# Minibinder variants against an Lrp/AsnC family regulator

The target is an Lrp/AsnC family transcriptional regulator from Alphaproteobacteria, or possibly one domain of it. Its site combines a strand open to backbone pairing, nearby hydrophobic side chains, and a helix bearing both nonpolar and charged residues.

Target sequence: MSTPPKLDAIDRRIIDILQKDASLSIQKVGEMVGLSQNACWRRIKTMEDEGVLKARVAVFDAEKLGYPLTVFAILRVREHSADWYKKFVSQIVSRPEVVEFYRMSGDVDYMAKLVVRDVRHYDEIYKEIVKIGPLLDVSASFAMEDIKNTTAVPVEES

Starting minibinder, 77 residues: SVKQTLTIVIRREEADEVISELRANGAEAEIIPNPWLEKNFPNFVEVYIATMGTLTQRAADIINEHEHVLTEEDDVR

Here is the predicted structure of the unmutated complex.
């Protein structure tokens, strides 16, 4: 087991700032936390090197990109070989519409989050998923309201 | 023979027609209770849909034409 990275209060402040607005210059972030630009840069670079800062990506509005419908699909499958499992997972994760995919504990097997144009688009994807192998059932729920959807992770001092 | 279920929100005034059309096209369909929806958006209902296998094209079209995403304008309380 690896030891968690050590983060001090200044590191936590930088993380909180960057998770809300990563467009700020390193100089501006440093000013907000009481560091020089070079000192702030070094702390952020250390976060990258240690994997605390996992990725730098732009976040876009799926609806404005033509994908206004969010679907949560719950899948149950029959018992199957490890080879089928690898094929199943590979084919599902290769679809760009699938933005999250989890193997679940409990009495369901997988949960997928999809962003799609409409119900017909979801139906096209569903038909392809069914062809992969013997599913038991698939239940789809459509998000009625997007109340909170964030990439931010809580940062607490202790 | 995969069981497919979908749960959608549609306008209450359209529900009888939608359910009838879905049933005519081989799907189970029924209004289900949603107390939050009934209180906050009384002109809308939640519909449970089930079929074995895939939807017919007509059933998918009906769902696509009637499925509704709620907005502030839909709140008539």
């Amino acid at each position: 087991m690896s030891t968690p990275p050590k983060l001090d209060a200044i590191d936590r402040r930088i993380i909180d700032i960057l998770q809300k607005d990563a467009s700020l210059s390193i100089q501006k972030v440093g000013e907000m936390v009481g560091l020089s630009q070079n000192a702030c840069w070094r702390r952020i670079k250390t976060m990258e090197d240690e994997g605390v800062l996992k990725a730098r990506v732009a976040v876009f509005d799926a609806e404005k990109l033509g994908y206004p419908l969010t679907v949560f699909a719950i899948l149950r499958v029959r018992e199957h070989s490890a080879d089928w499992y690898k094929k199943f997972v590979s084919q599902i994760v290769s679809r760009p519409e699938v933005v999250e995919f989890y193997r679940m504990s409990g009495d369901v097997d997988y949960m997928a989050k999809l962003v799609v144009r409409d119900v017909r688009h979801y139906d096209e994807i569903y038909k392809e998923i069914v062809k992969i192998g013997p599913l038991l059932d698939v239940s789809a729920s459509f998000a009625m309201e997007d109340i909170k959807n964030t990439t931010a992770v809580p940062v607490e001092e202790s | 023979s995969v069981k497919q279920t979908l749960t959608i929100v549609i306008r209450r005034e359209e529900a009888d027609e939608v359910i009838s059309e879905l049933r005519a096209n081989g799907a189970e369909a029924e209004i289900i209770p949603n107390p939050w929806l009934e209180k906050n958006f009384p002109n809308f209902v939640e519909v449970y849909i089930a079929t074995m296998g895939t939807l017919t094209q007509r059933a998918a079209d009906i769902i696509n034409e009637h499925e509704h995403v709620l907005t502030e304008e839909d709140d008539v309380r």

All structures and binding outcomes here are predicted rather than measured. Each trial modifies the parent, the best design so far, and is compared with it.

## The first strand and its flanks

The binder's first strand pairs with the target strand, while its third helix lies by target Val119. Trial 1 makes V2S just before the binder strand, where valine rests against target Val130, Leu135 and Asp137. The modelled interface deteriorates. No reliable pose emerges, probably because serine is too small and polar for this largely hydrophobic patch.

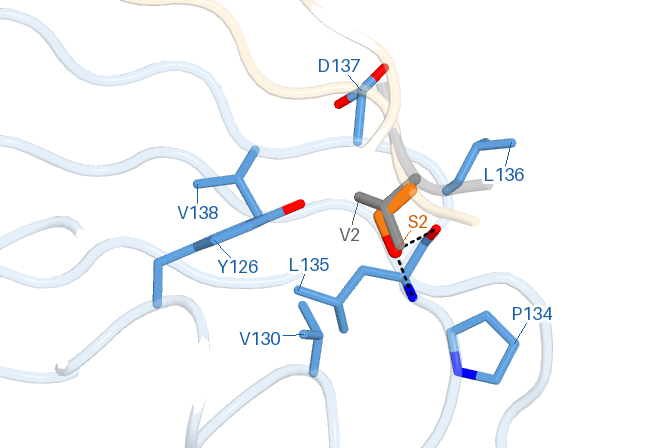
V2S, with the old side chain gray, the new one orange, and target residues including Val130, Leu135 and Asp137 blue. Throughout, dashed lines are the polar contacts of just the one model drawn; the text goes by what most predictions agree on, which may be fewer bonds.

In trial 2, N64K replaces a third-helix asparagine that touches target Asp118 and Val119 and hydrogen-bonds to the Val119 backbone. The variant is expected to be a weaker binder. Its placement is uncertain, and the long lysine may be unable to reproduce the short amide's bond.

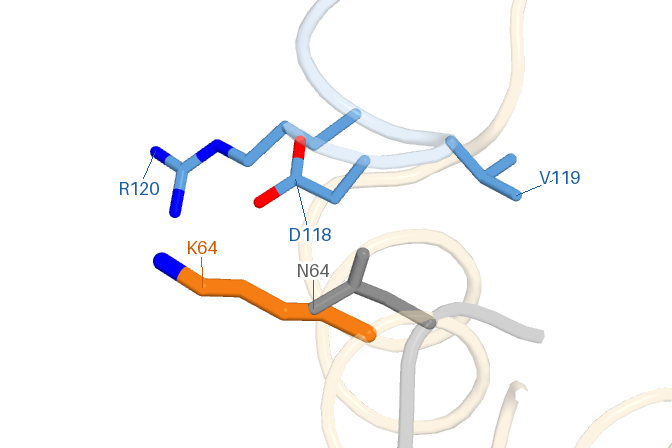
N64K beside target Asp118, Val119 and Arg120.

Trial 3, I63N, alters the neighboring isoleucine, which also lies against target Val119. The modelled interface is about as good as before, and the parent stays. Binder Asn63 only grazes Val119 and Asn64 stops packing against it, while binder Leu6 gains contact with target Tyr122, perhaps in compensation.

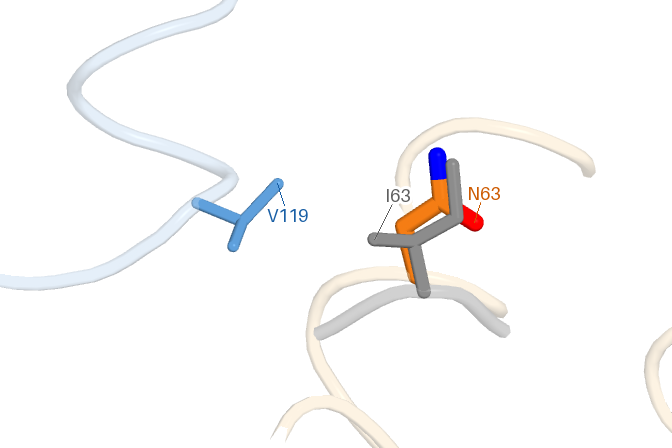
I63N beside target Val119.

Trial 4 returns to the valine facing target Val130, Leu135 and Asp137 with V2K. A weaker binder is expected, and no dependable complex forms in the model. Since both serine and lysine fall short, nonpolar character seems to matter here.

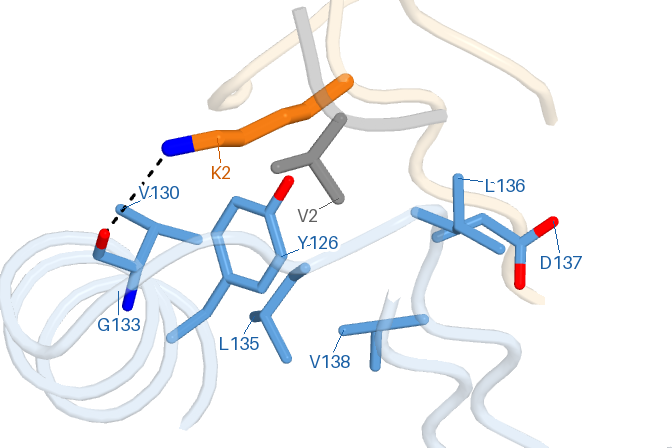
V2K near target Val130, Leu135 and Asp137.

Binder Thr5 pairs through its backbone with target Val138 and Ala140 and hydrogen-bonds to Ser139. With T5K in trial 5, the modelled interface deteriorates, leaving the pose unresolved. Lysine lacks threonine's hydroxyl and strand-favoring beta branch, and either loss could be responsible.

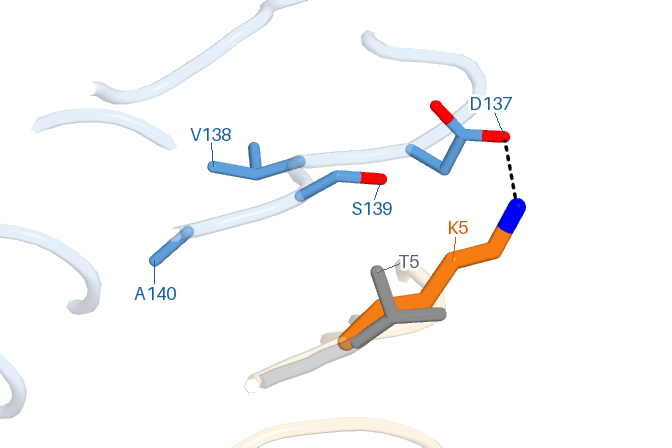
T5K along target Val138, Ser139 and Ala140.

Trial 6 combines T7I and N64L. Binder Thr7 pairs with the backbone of target Ala140, while Asn64 meets target Asp118 and Val119. The result is expected to be a weaker binder and cannot be placed reliably. Leucine cannot supply asparagine's side-chain hydrogen bond, a plausible cause, but neither substitution is tested alone.

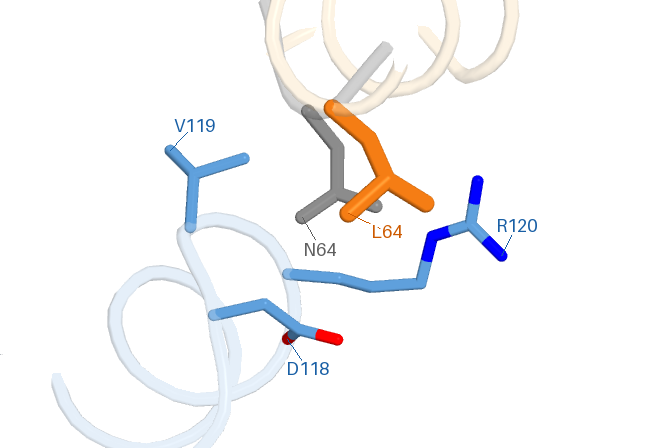
N64L beside target Asp118, Val119 and Arg120.

In trial 7, V2N and K3N change the valine on the target's Val130 and Leu135 patch and a lysine whose backbone pairs with target Leu136 and Val138. The modelled interface deteriorates, with no convincing arrangement. Another polar residue at position 2 could account for this, although Asn3 may also unsettle the strand.

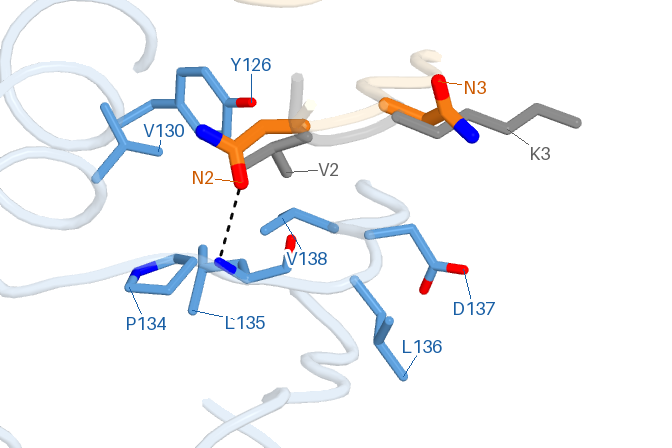
V2N and K3N near target Val130, Leu135, Leu136 and Val138.

Trial 8, L6V, shortens a binder side chain that leans on target Phe142. This is expected to give a weaker binder. The model settles on no clear pose, possibly because valine cannot reach far enough toward the ring.

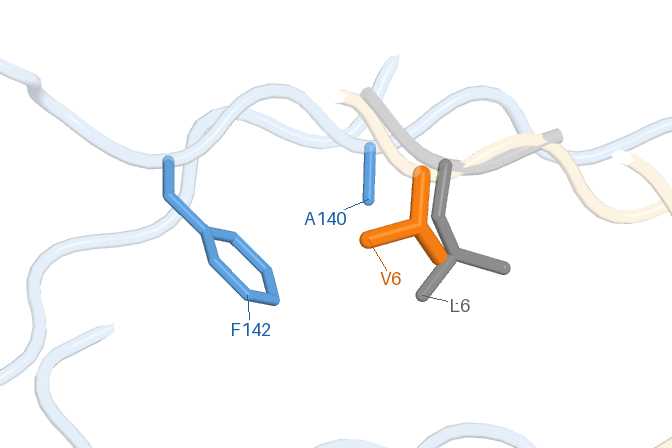
L6V beside target Ala140 and Phe142.

Trial 9 pairs Q4I with L55M. Binder Gln4 contacts target Tyr126, and Leu55, in a loop, only brushes target Asp123 and Lys127. The modelled interface deteriorates. With no trustworthy pose, the contacts cannot show which substitution is responsible.

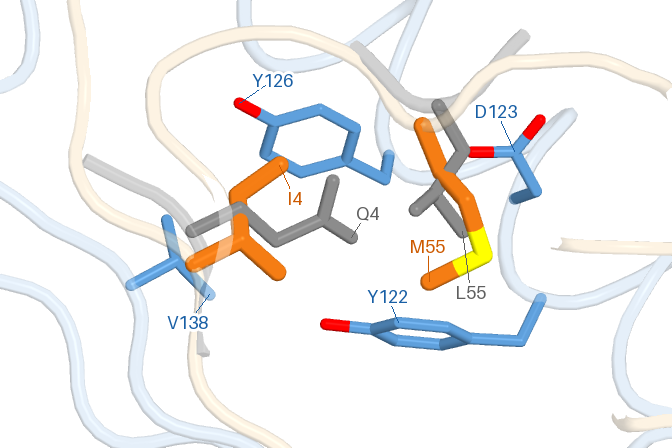
Q4I and L55M near target Tyr122, Asp123, Tyr126 and Val138.

In trial 10, T5W replaces the threonine bonded to target Val138, Ser139 and Ala140. The variant is expected to be a weaker binder, and its position is undetermined. Together with T5K, this suggests that a compact side chain suits the spot opposite Ser139.

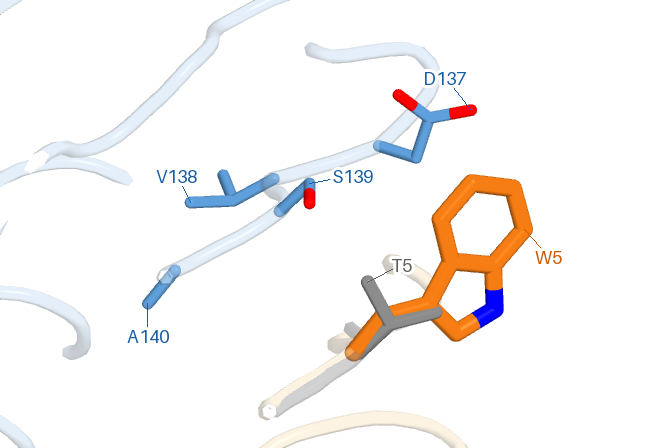
T5W along target Val138, Ser139 and Ala140.

## Around target Phe142 and Met144

Trial 11 makes E67I in the loop after the third helix, where glutamate touches target Val119. The modelled interface improves, and this variant becomes the parent. Ile67 reaches target Leu69 and Phe142 as well as Val119, a hydrophobic cluster that probably welcomes isoleucine more than a charged group.

Hydrogen bonds also shift. Binder Val2, Gln4 and Thr7 gain bonds to target Tyr126, Asp123 and Phe142, respectively, while binder Lys3 and Gly53 lose theirs to target Leu136 and Tyr126.

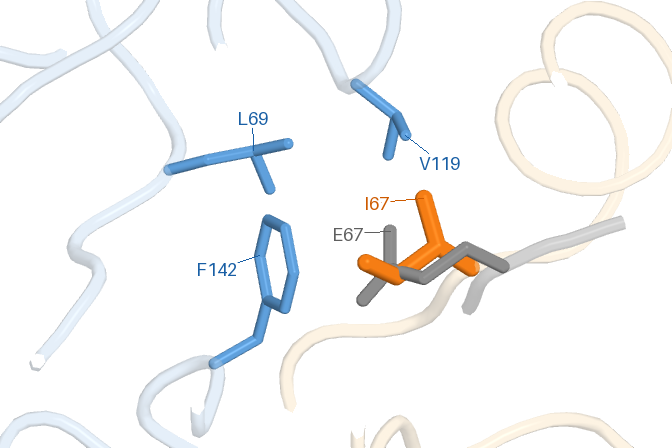
E67I beside target Leu69, Val119 and Phe142.

Trial 12, L70F, enlarges a loop residue that lies against target Met144 and pairs with its backbone. The modelled interface holds roughly level, so Leu70 is retained. Phenylalanine keeps the same interactions, and binder Thr7 loses its backbone bond to target Phe142. The ring appears to add little.

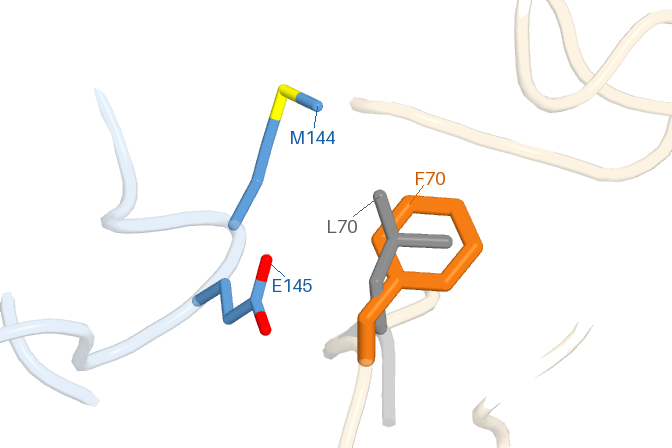
L70F beside target Met144 and Glu145.

With L6F, trial 13 revisits the leucine against target Phe142. A weaker binder is expected, with no credible pose. The ring may crowd the site; as the smaller valine also does worse, leucine's size and shape seem to matter beyond its hydrophobicity.

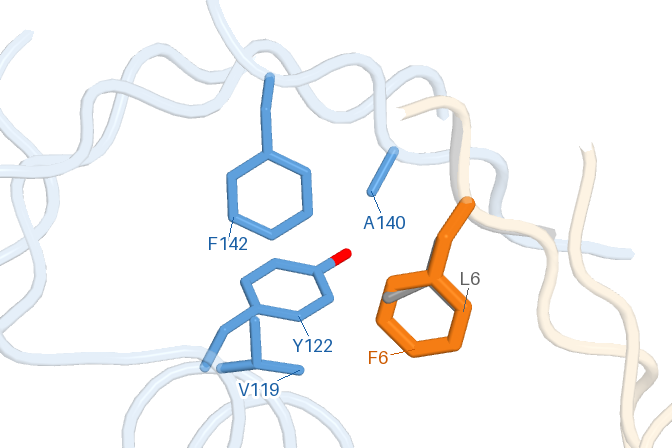
L6F among target Val119, Tyr122, Ala140 and Phe142.

## Along the target helix

Trial 14 makes L55N. In the current parent, binder Leu55 sits against target Asp123 and hydrogen-bonds to it through its backbone. The modelled interface improves greatly, and the substitution is carried forward.

Asn55 itself has no lasting target contact. Instead, binder Lys3 regains its backbone bond to target Leu136, Leu6 meets target Ala140, and Thr7 hydrogen-bonds to target Ser141. The bonds from binder Val2 to target Tyr126 and binder Gln4 to target Asp123 disappear, as does binder Thr54's contact with target Lys127. The benefit is probably indirect: releasing the loop may let the strands pair more fully.

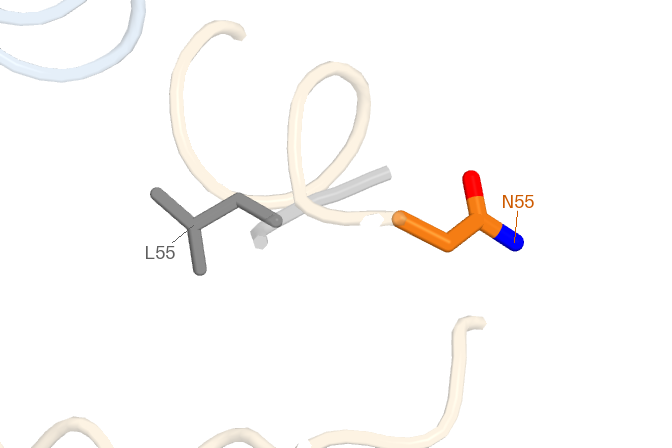
L55N, with the old binder laid onto the new pose and no target residue close enough to draw.

Trial 15, T54F, changes the adjacent loop residue, which now rests on target Val130. The variant is expected to be a much weaker binder. Phe54 only skims target Asp123, and although binder Val2 recovers its bond to target Tyr126, the strand contacts gained in trial 14 all vanish. The bulky ring may push the binder out of its closer strand alignment.

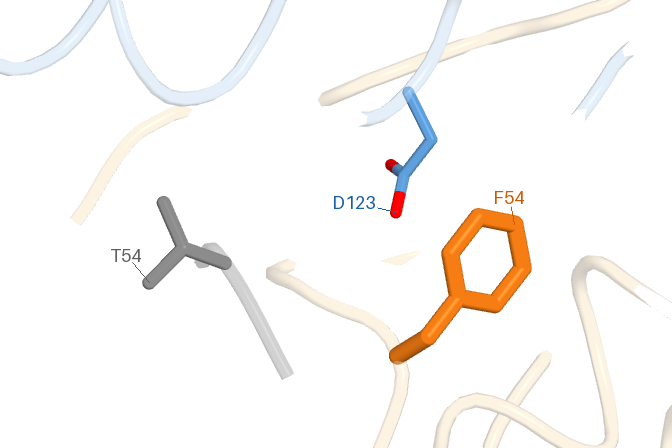
T54F near target Asp123, with the old binder laid onto the new pose.

Trial 16 combines V9L and Q57D. Binder Val9 contacts target Met144, while Gln57 in the third helix lies at the fringe of target Arg120, Asp123 and Lys127. The modelled interface improves, and both substitutions are kept. Leu9 still touches Met144, Asp57 forms salt bridges with Arg120 and Lys127, and binder Thr54 regains contact with Lys127. The bridges plausibly outweigh repulsion from nearby Asp123, though the gain cannot be assigned to either substitution alone.

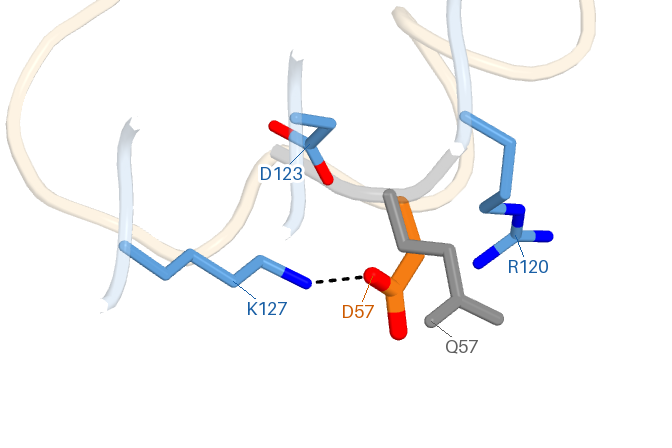
Q57D beside target Arg120, Asp123 and Lys127.

## The whole interface

The best design carries V9L, L55N, Q57D and E67I and is expected to be a much stronger binder than the start.

Final sequence: SVKQTLTILIRREEADEVISELRANGAEAEIIPNPWLEKNFPNFVEVYIATMGTNTDRAADIINEHIHVLTEEDDVR

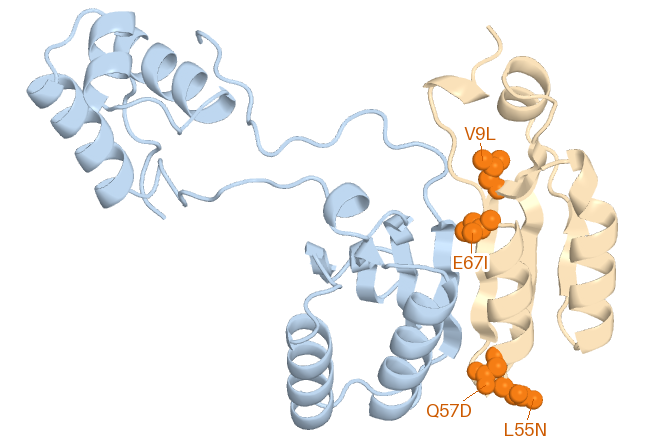
The final complex, with the target pale blue, the binder pale orange, and side chains that differ from the start as orange spheres.

The predictions favor a binder strand whose positions 3, 5 and 7 pair with the target backbone from Leu136 to Phe142, with threonines facing target Ser139 and Ser141. Around it they favor fitted aliphatic side chains: binder Val2 against target Val130 and Leu135, Leu6 against target Ala140 and Phe142, and Ile67 in the target's Leu69, Val119 and Phe142 cluster.

Along the target helix, the preferred design keeps binder Asn64 bonded to the backbone of target Val119, places Asp57 and Asp61 by the target's basic residues, and has an asparagine at position 55 that stays clear of the surface. Binder positions 63 and 70 tolerate the substitutions tried. The predictions argue against polar residues at position 2, long or bulky ones at 5, a smaller or aromatic side chain at 6, lysine at 64 and phenylalanine at 54.